The surface this nanobody covered on its target, a bacterial DUF2188 domain-containing protein, was a stretch of loop carrying aromatic and charged side chains, together with a neighboring strand and helix. All structures and outcomes here came from a structure prediction model, so real binding may differ.

Target sequence: MTNSYAPEVQCDHSGKWYGNALRFASESEAQKNVRDLASRWTLVHNTRVVPSEDPPNYRWDDTLGLVRITGGDDKHVAPDHTATL

Starting nanobody: QVKLEESGGGSVQAGGSLRLSCAASGHLSSTKAMGWFRQVPGKEREGVARIIMGYGFTWYADSVRDRFTISQDNAKNTVYLQMNSLKLEDTAIYYCTLFDELYSLEEDEPDVWGQGTQVTVSS

In silico complex, binder last:
């Protein structure tokens, strides 16, 4: 069951896809976010968006970028997994 | 030369939790990844989790996704693996690993391996 969409990147030569804690309600918002990330982080050489069962926690505003949704909840992870860039 | 010091292994009942730690010392590059492989005796080593140091982006094997969490203390060149909801199938020797500078062009092979720590999950 899909509740959100998550960005993932390839940022090394392992072929693995790396993710973070961001979860968007729509695929379009996740695509906008990951494309913005790729424009700012030179190690990123591939991007994708995958479905997730996690609830959404952020939305993408065309003017403001990342906006935390009211009541949005990050997973209980170490602080370095909650970075919003 | 780079050394990895692992700690935190042991025995736990199924459904329990353990936290592994690994500290890297020696001459380290500015761009590195750290993580864990595991091995059941008689089987090949398999990747478990990996983190890009500094950036904090993570990868998990499908078998542990949503149960294990890798995190970093980059100032100490240290990573942690929080293992929750442990299953009998998680019983293995867990090896801390490091990819120093660049990854192997030929294979996904760590540059440095720790000595390994036993994790045993019992019912």
């Amino acid at each position: 069951m899909t509740n959100s969409y998550a960005p993932e990147v390839q940022c090394d030569h392992s072929g693995k896809w790396y993710g973070n804690a961001l979860r968007f309600a729509s695929e379009s918002e996740a695509q906008k976010n990951v494309r913005d990330l790729a424009s700012r982080w030179t190690l990123v050489h591939n991007t994708r968006v995958v479905p997730s069962e996690d609830p959404p926690n952020y939305r993408w505003d065309d003017t403001l970028g990342l906006v935390r949704i009211t009541g949005g909840d990050d997973k209980h992870v170490a602080p370095d997994h909650t970075a919003t860039l | 030369q780079v050394k990895l010091e692992e700690s935190g292994g042991g025995s736990v009942q199924a459904g329990g939790s353990l936290r592994l730690s690994c500290a890297a010392s020696g001459h380290l590059s500015s761009t590195k990844a750290m993580g864990w492989f595991r091995q059941v005796p008689g089987k090949e080593r398999e990747g478990v989790a990996r983190i890009i140091m500094g950036y904090g982006f993570t990868w998990y094997a499908d078998s542990v996704r949503d149960r294990f969490t890798i995190s970093q203390d980059n100032a100490k060149n240290t990573v942690y693996l929080q293992m929750n909801s442990l299953k009998l199938e998680d019983t293995a020797i867990y090896y801390c690993t490091l990819f120093d500078e660049l990854y192997s062009l030929e294979e996904d092979e760590p540059d440095v391996w720790g000595q390994g720590t036993q994790v045993t999950v019992s019912s």

Numbering runs sequentially along each chain, without an antibody scheme. At the start, CDR2 made most of the contacts. Binder F57 lay among target V9, Y18, G19, N20, L37, W41 and L85, while binder T58 formed a backbone-to-backbone hydrogen bond with target G19. Binder Y55 packed against and hydrogen-bonded to target W41, and binder I52 touched target C11 and Y18. Binder R50 and W59 both leaned on target K16 and Y18. From CDR3, Y103 touched target H13 and D108 formed a salt bridge with target K16.

Mutations were all on the nanobody, and each round was judged against the incumbent, the best design up to then.

Round 1 combined Y55G, F57L and D108F, and predicted binding was much weaker. The model could not place the binder with confidence. The mutations removed the ring against target W41, shrank the side chain between target Y18 and L37, and erased the charge paired with target K16. Any of these could have been responsible.

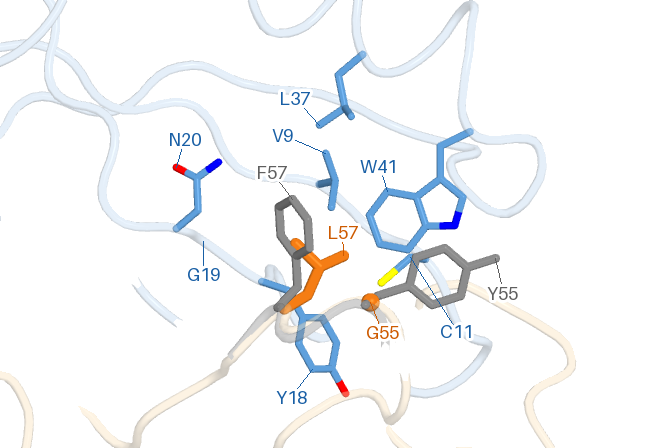
F57L and Y55G overlaid on the earlier pose near target Y18, L37 and W41, with old side chains gray, new ones orange and target residues blue. Here and below, any dashes link polar atoms that lie close in one sampled model; the text follows the consensus of the predictions, so the two can differ.

Round 2 tried I52P, which the calculation strongly disfavored. No reliable pose emerged. Isoleucine had packed against target C11 and Y18; proline reaches less far and lacks a backbone NH, so it may have both lost that packing and distorted CDR2.

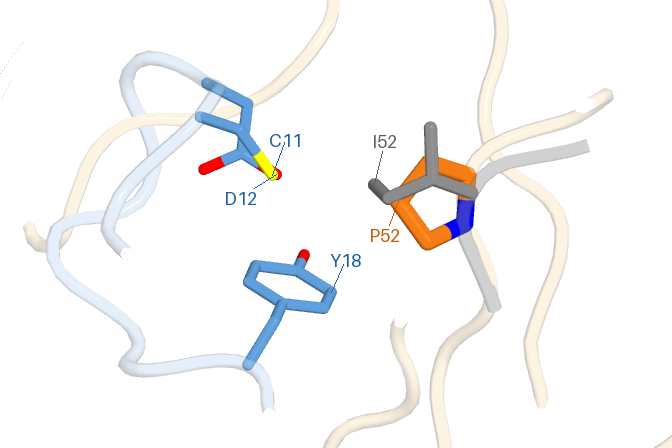
I52P overlaid on the earlier pose beside target C11, D12 and Y18.

With I52M, W59D and D108E, round 3 gave a far poorer predicted binder, again without a dependable pose. Aspartate might seem a natural partner for target K16, but it could not replace the broad tryptophan face that had covered K16 and Y18. The more flexible methionine and longer glutamate may also have contributed.

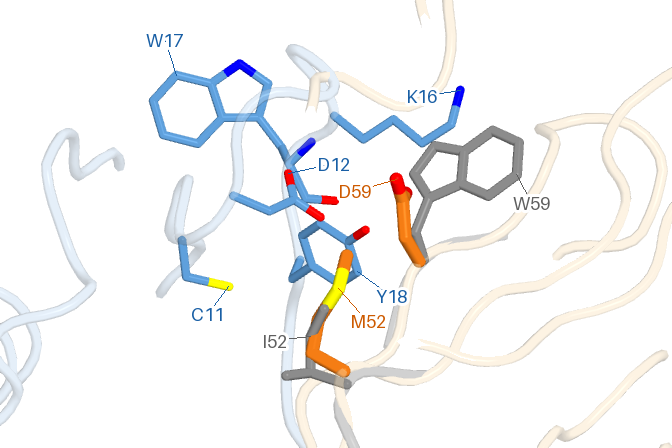
I52M and W59D overlaid on the earlier pose near target C11, K16 and Y18.

Round 4 introduced L105P in CDR3 and was predicted to boost binding. Neither leucine nor proline touched the target consistently, so the effect was probably indirect, perhaps through a stiffer loop. Binder E107 now packed against target D12 and H13, despite sharing D12's negative charge, and binder Y55 lost its hydrogen bond to target W41 while staying packed on it. This variant became the incumbent.

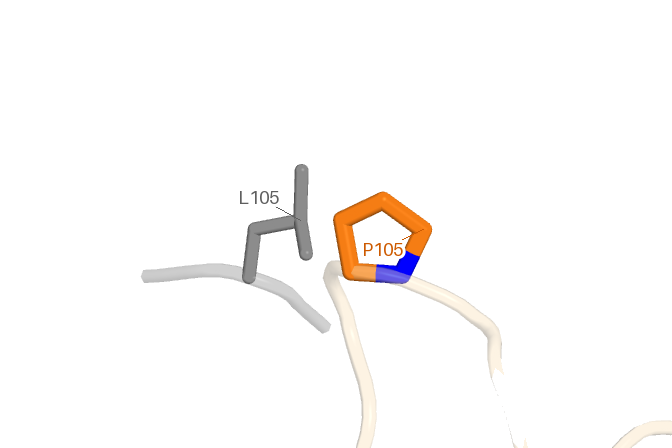
L105P, with no target residue near enough to draw.

Round 5 added I52Y, F57N and E107Q, and the calculation disfavored the set heavily. No pose could be trusted. Asparagine was a small, polar substitute for the phenylalanine among target V9, Y18, L37 and W41, and tyrosine may have crowded the space where isoleucine met target C11, Y18 and W41. Glutamine removed a like-charge pairing with target D12, but any benefit was hidden.

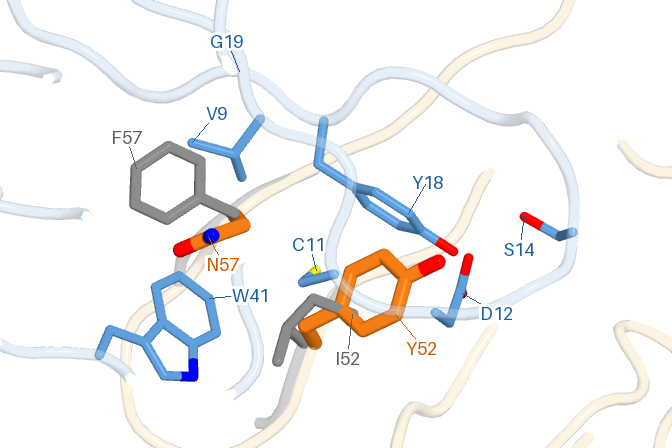
F57N and I52Y overlaid on the earlier pose near target V9, C11, Y18 and W41.

In round 6, F57Y alone was predicted to bind much worse. The binder shifted: the new ring still touched target Y18 and W41 but traded V9, G19, N20 and L37 for C11, D12 and L43. Binder T58 lost its hydrogen bond to the target G19 backbone, and binder E107 left target H13. This largely nonpolar site apparently accommodated the extra hydroxyl poorly.

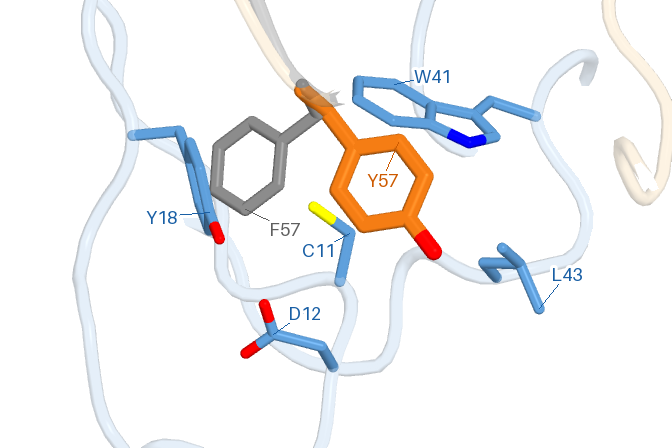
F57Y near target C11, Y18, W41 and L43, with the old binder overlaid on the new pose.

Round 7, made up of I52L, L102R and E107T, was predicted to diminish binding sharply. In a different pose, L52 only grazed target V9, C11, L37 and V44. R102 made no lasting contact where leucine had made light ones, and T107 merely brushed target L43, whereas glutamate had packed on D12, H13 and S14 and hydrogen-bonded to the H13 backbone. No mutation could be singled out.

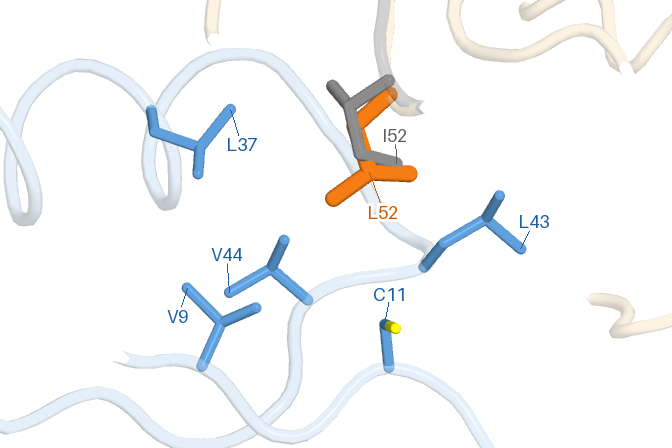
I52L near target V9, C11, L37 and V44, with the old binder overlaid on the new pose.

Round 8 tested G54R in CDR2, and predicted binding was weaker. Glycine had made no consistent contact, and arginine only brushed target D80, without a salt bridge. Binder D108 also lost its packing on target S14. These small changes did not clearly explain the result.

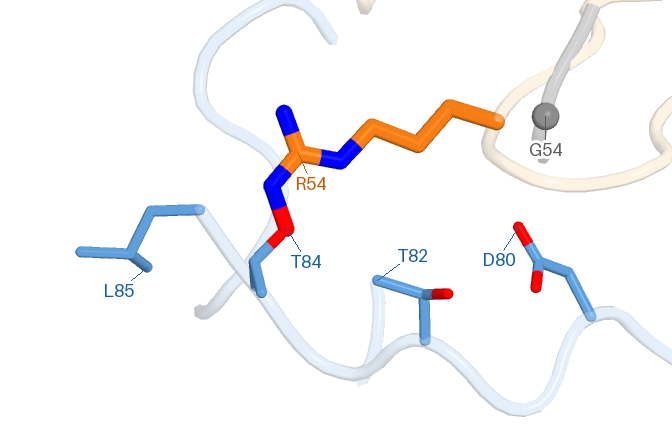
G54R near target D80, T82, T84 and L85.

E106S, in round 9, left predicted binding essentially unchanged. This CDR3 position had no regular contact with the target as either glutamate or serine, which suggested that its charge mattered little. The incumbent stayed.

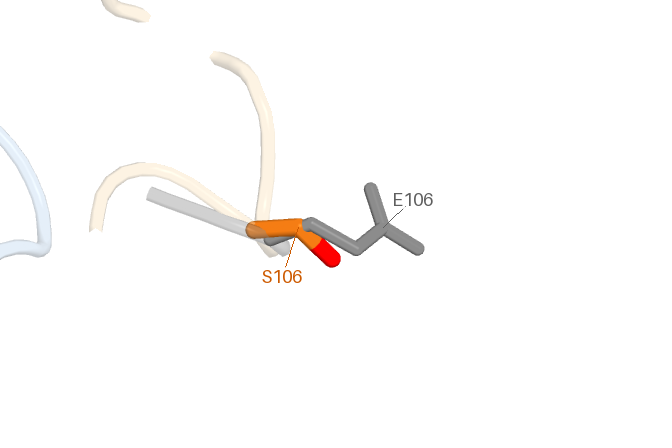
E106S, with no target residue within drawing range.

Round 10 made Y55S, a much poorer predicted binder. The model found no convincing placement. Serine kept a hydroxyl but had no ring to lay against target W41, so lost packing was a plausible contributor.

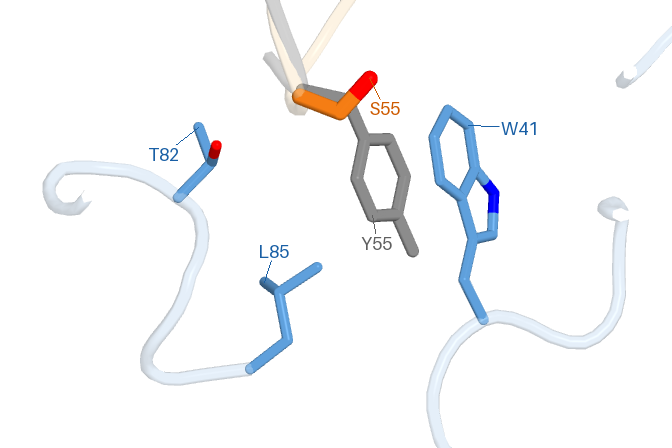
Y55S overlaid on the earlier pose near target W41, T82 and L85.

The calculation strongly disfavored D108S in round 11. Aspartate had packed on target S14 and formed the salt bridge with K16; serine did neither. Elsewhere, binder E107 left target D12, binder R50 gained a salt bridge to it, and binder L102 and Y103 gained contacts with target L43 and H13, respectively. Those gains apparently could not replace the acid, which may also have offset the repulsion between binder R50 and target K16.

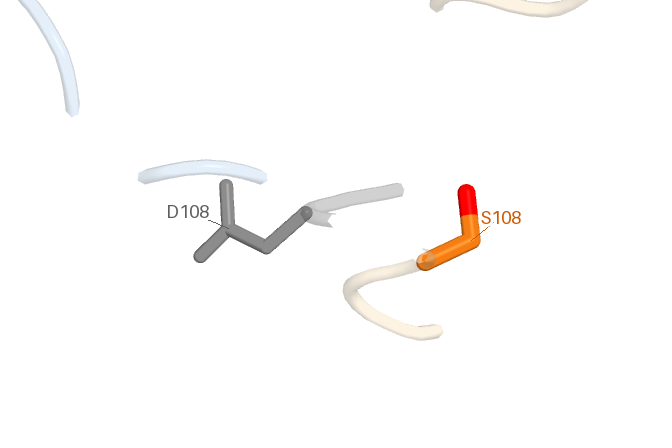
D108S, with the old binder overlaid on the new pose and no target residue close enough to show.

Round 12 brought together Y55L, F57Y and Y103I, and was predicted to bind far worse. Although the pose shifted, L55 still packed on target W41 and Y57 kept the phenylalanine's neighbors. I103 lost tyrosine's contact with target H13, and binder D108 slipped off target S14. F57Y had been costly alone, making it a suspect even with its neighbors preserved.

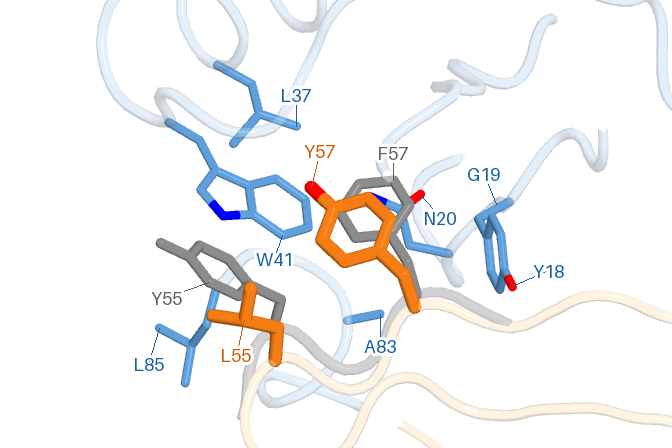
F57Y and Y55L near target Y18, G19, L37 and W41.

For Y55F in round 13, predicted binding was much weaker. The pose became uncertain even though only a hydroxyl had been removed. Tyrosine had packed on target W41 without a steady hydrogen bond in the incumbent, so the contacts did not explain this. A ring alone was apparently insufficient.

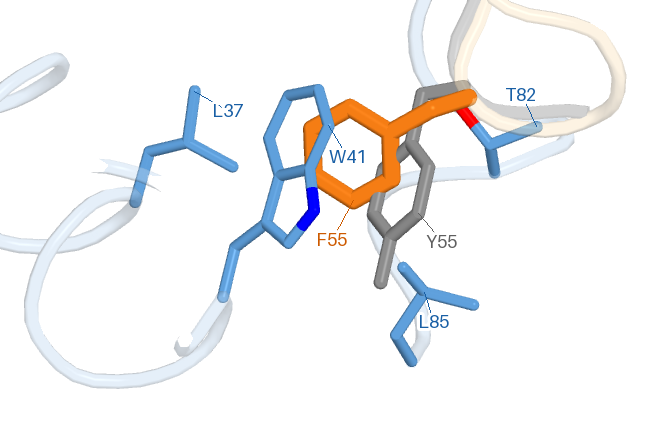
Y55F overlaid on the earlier pose beside target L37 and W41.

Round 14 tried Y55H, which was predicted to diminish binding greatly. Histidine offered both a ring and polar atoms for the spot against target W41, yet no reliable pose formed. Taken with serine and phenylalanine, this suggested a preference for tyrosine's particular combination of size and hydroxyl.

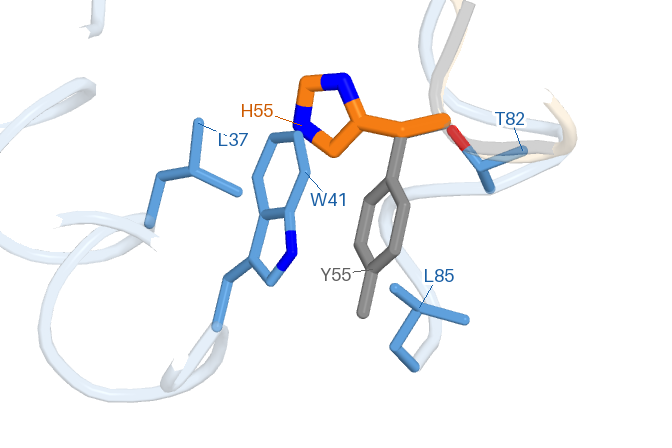
Y55H overlaid on the earlier pose near target L37, W41 and L85.

Round 15 combined R50L, W59F and E107Y, giving a far poorer predicted binder. The nanobody sat differently, with L50 on target L85 and F59 on target C11, A83 and L85. Both positions had left target K16 and Y18, and Y107 kept none of glutamate's contacts with target D12 through S14. Removing the like charge beside K16 did not rescue this combination.

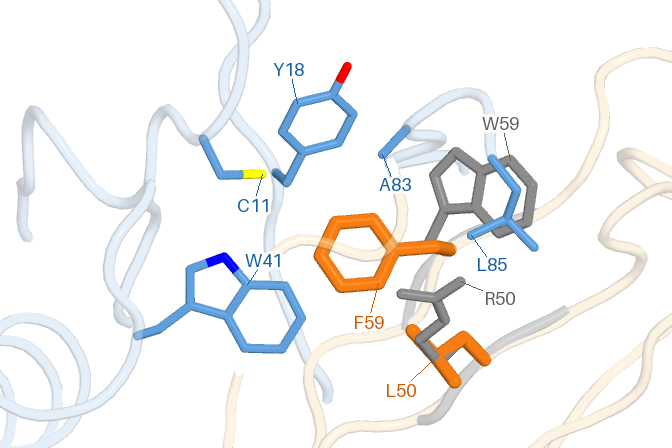
W59F and R50L near target C11, A83 and L85, with the old binder overlaid on the new pose.

Round 16 introduced K32Y, G54R and E106S, and the calculation favored them. In CDR1, where lysine had made no consistent contact, Y32 hydrogen-bonded to the target C11 backbone and packed on target L43, uses that suit a ring with a polar tip. R54 and S106 made no lasting contact. Binder R50 gained a salt bridge with target D12, while binder E107 withdrew from D12 and H13. Since G54R alone had been disfavored and E106S neutral, K32Y was the likeliest source of the gain, though it was never tested alone. All three were carried forward.

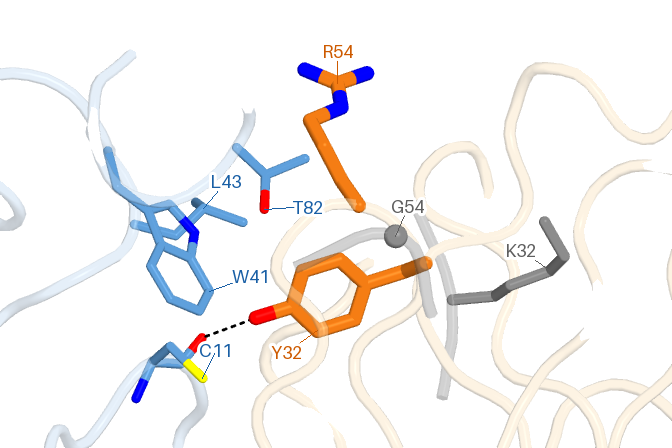
K32Y and G54R near target C11, W41, L43 and T82.

That variant was the best overall. Carrying K32Y, G54R, L105P and E106S, it had a confidently modelled interface and was predicted to bind far better than the starting nanobody.

Final nanobody: QVKLEESGGGSVQAGGSLRLSCAASGHLSSTYAMGWFRQVPGKEREGVARIIMRYGFTWYADSVRDRFTISQDNAKNTVYLQMNSLKLEDTAIYYCTLFDELYSPSEDEPDVWGQGTQVTVSS

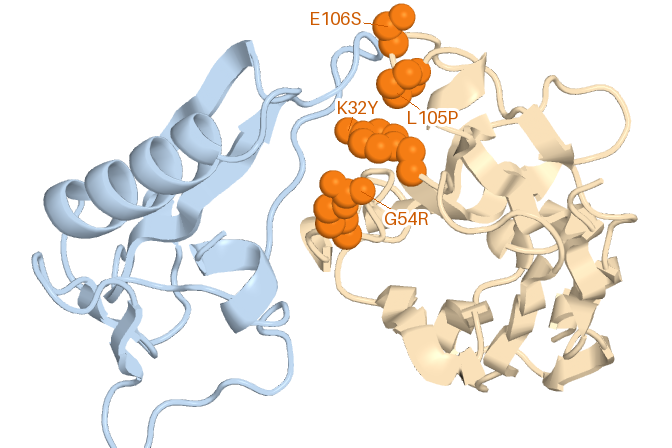
The whole final complex, with the target pale blue, the binder pale orange and side chains that differ from the start as orange spheres.

Against this target, the predictions favored an intact CDR2 core: phenylalanine at 57 among target V9, Y18, L37 and W41, tyrosine at 55 against L37 and W41, and isoleucine at 52 against C11, Y18 and W41, with binder T58 bonded to the G19 backbone. Binder R50 and W59 covered target K16 and Y18, though neither was tested separately. The preferred charge pattern put aspartate at binder 108 opposite target K16, with binder R50 reaching target D12.

The room for predicted improvement lay around that core, in proline at binder 105 and probably tyrosine at 32, reaching target C11 and L43. The changes to avoid, by these predictions, were proline at 52, loss of the acid at 108, and even seemingly conservative aromatic swaps at 55 or 57.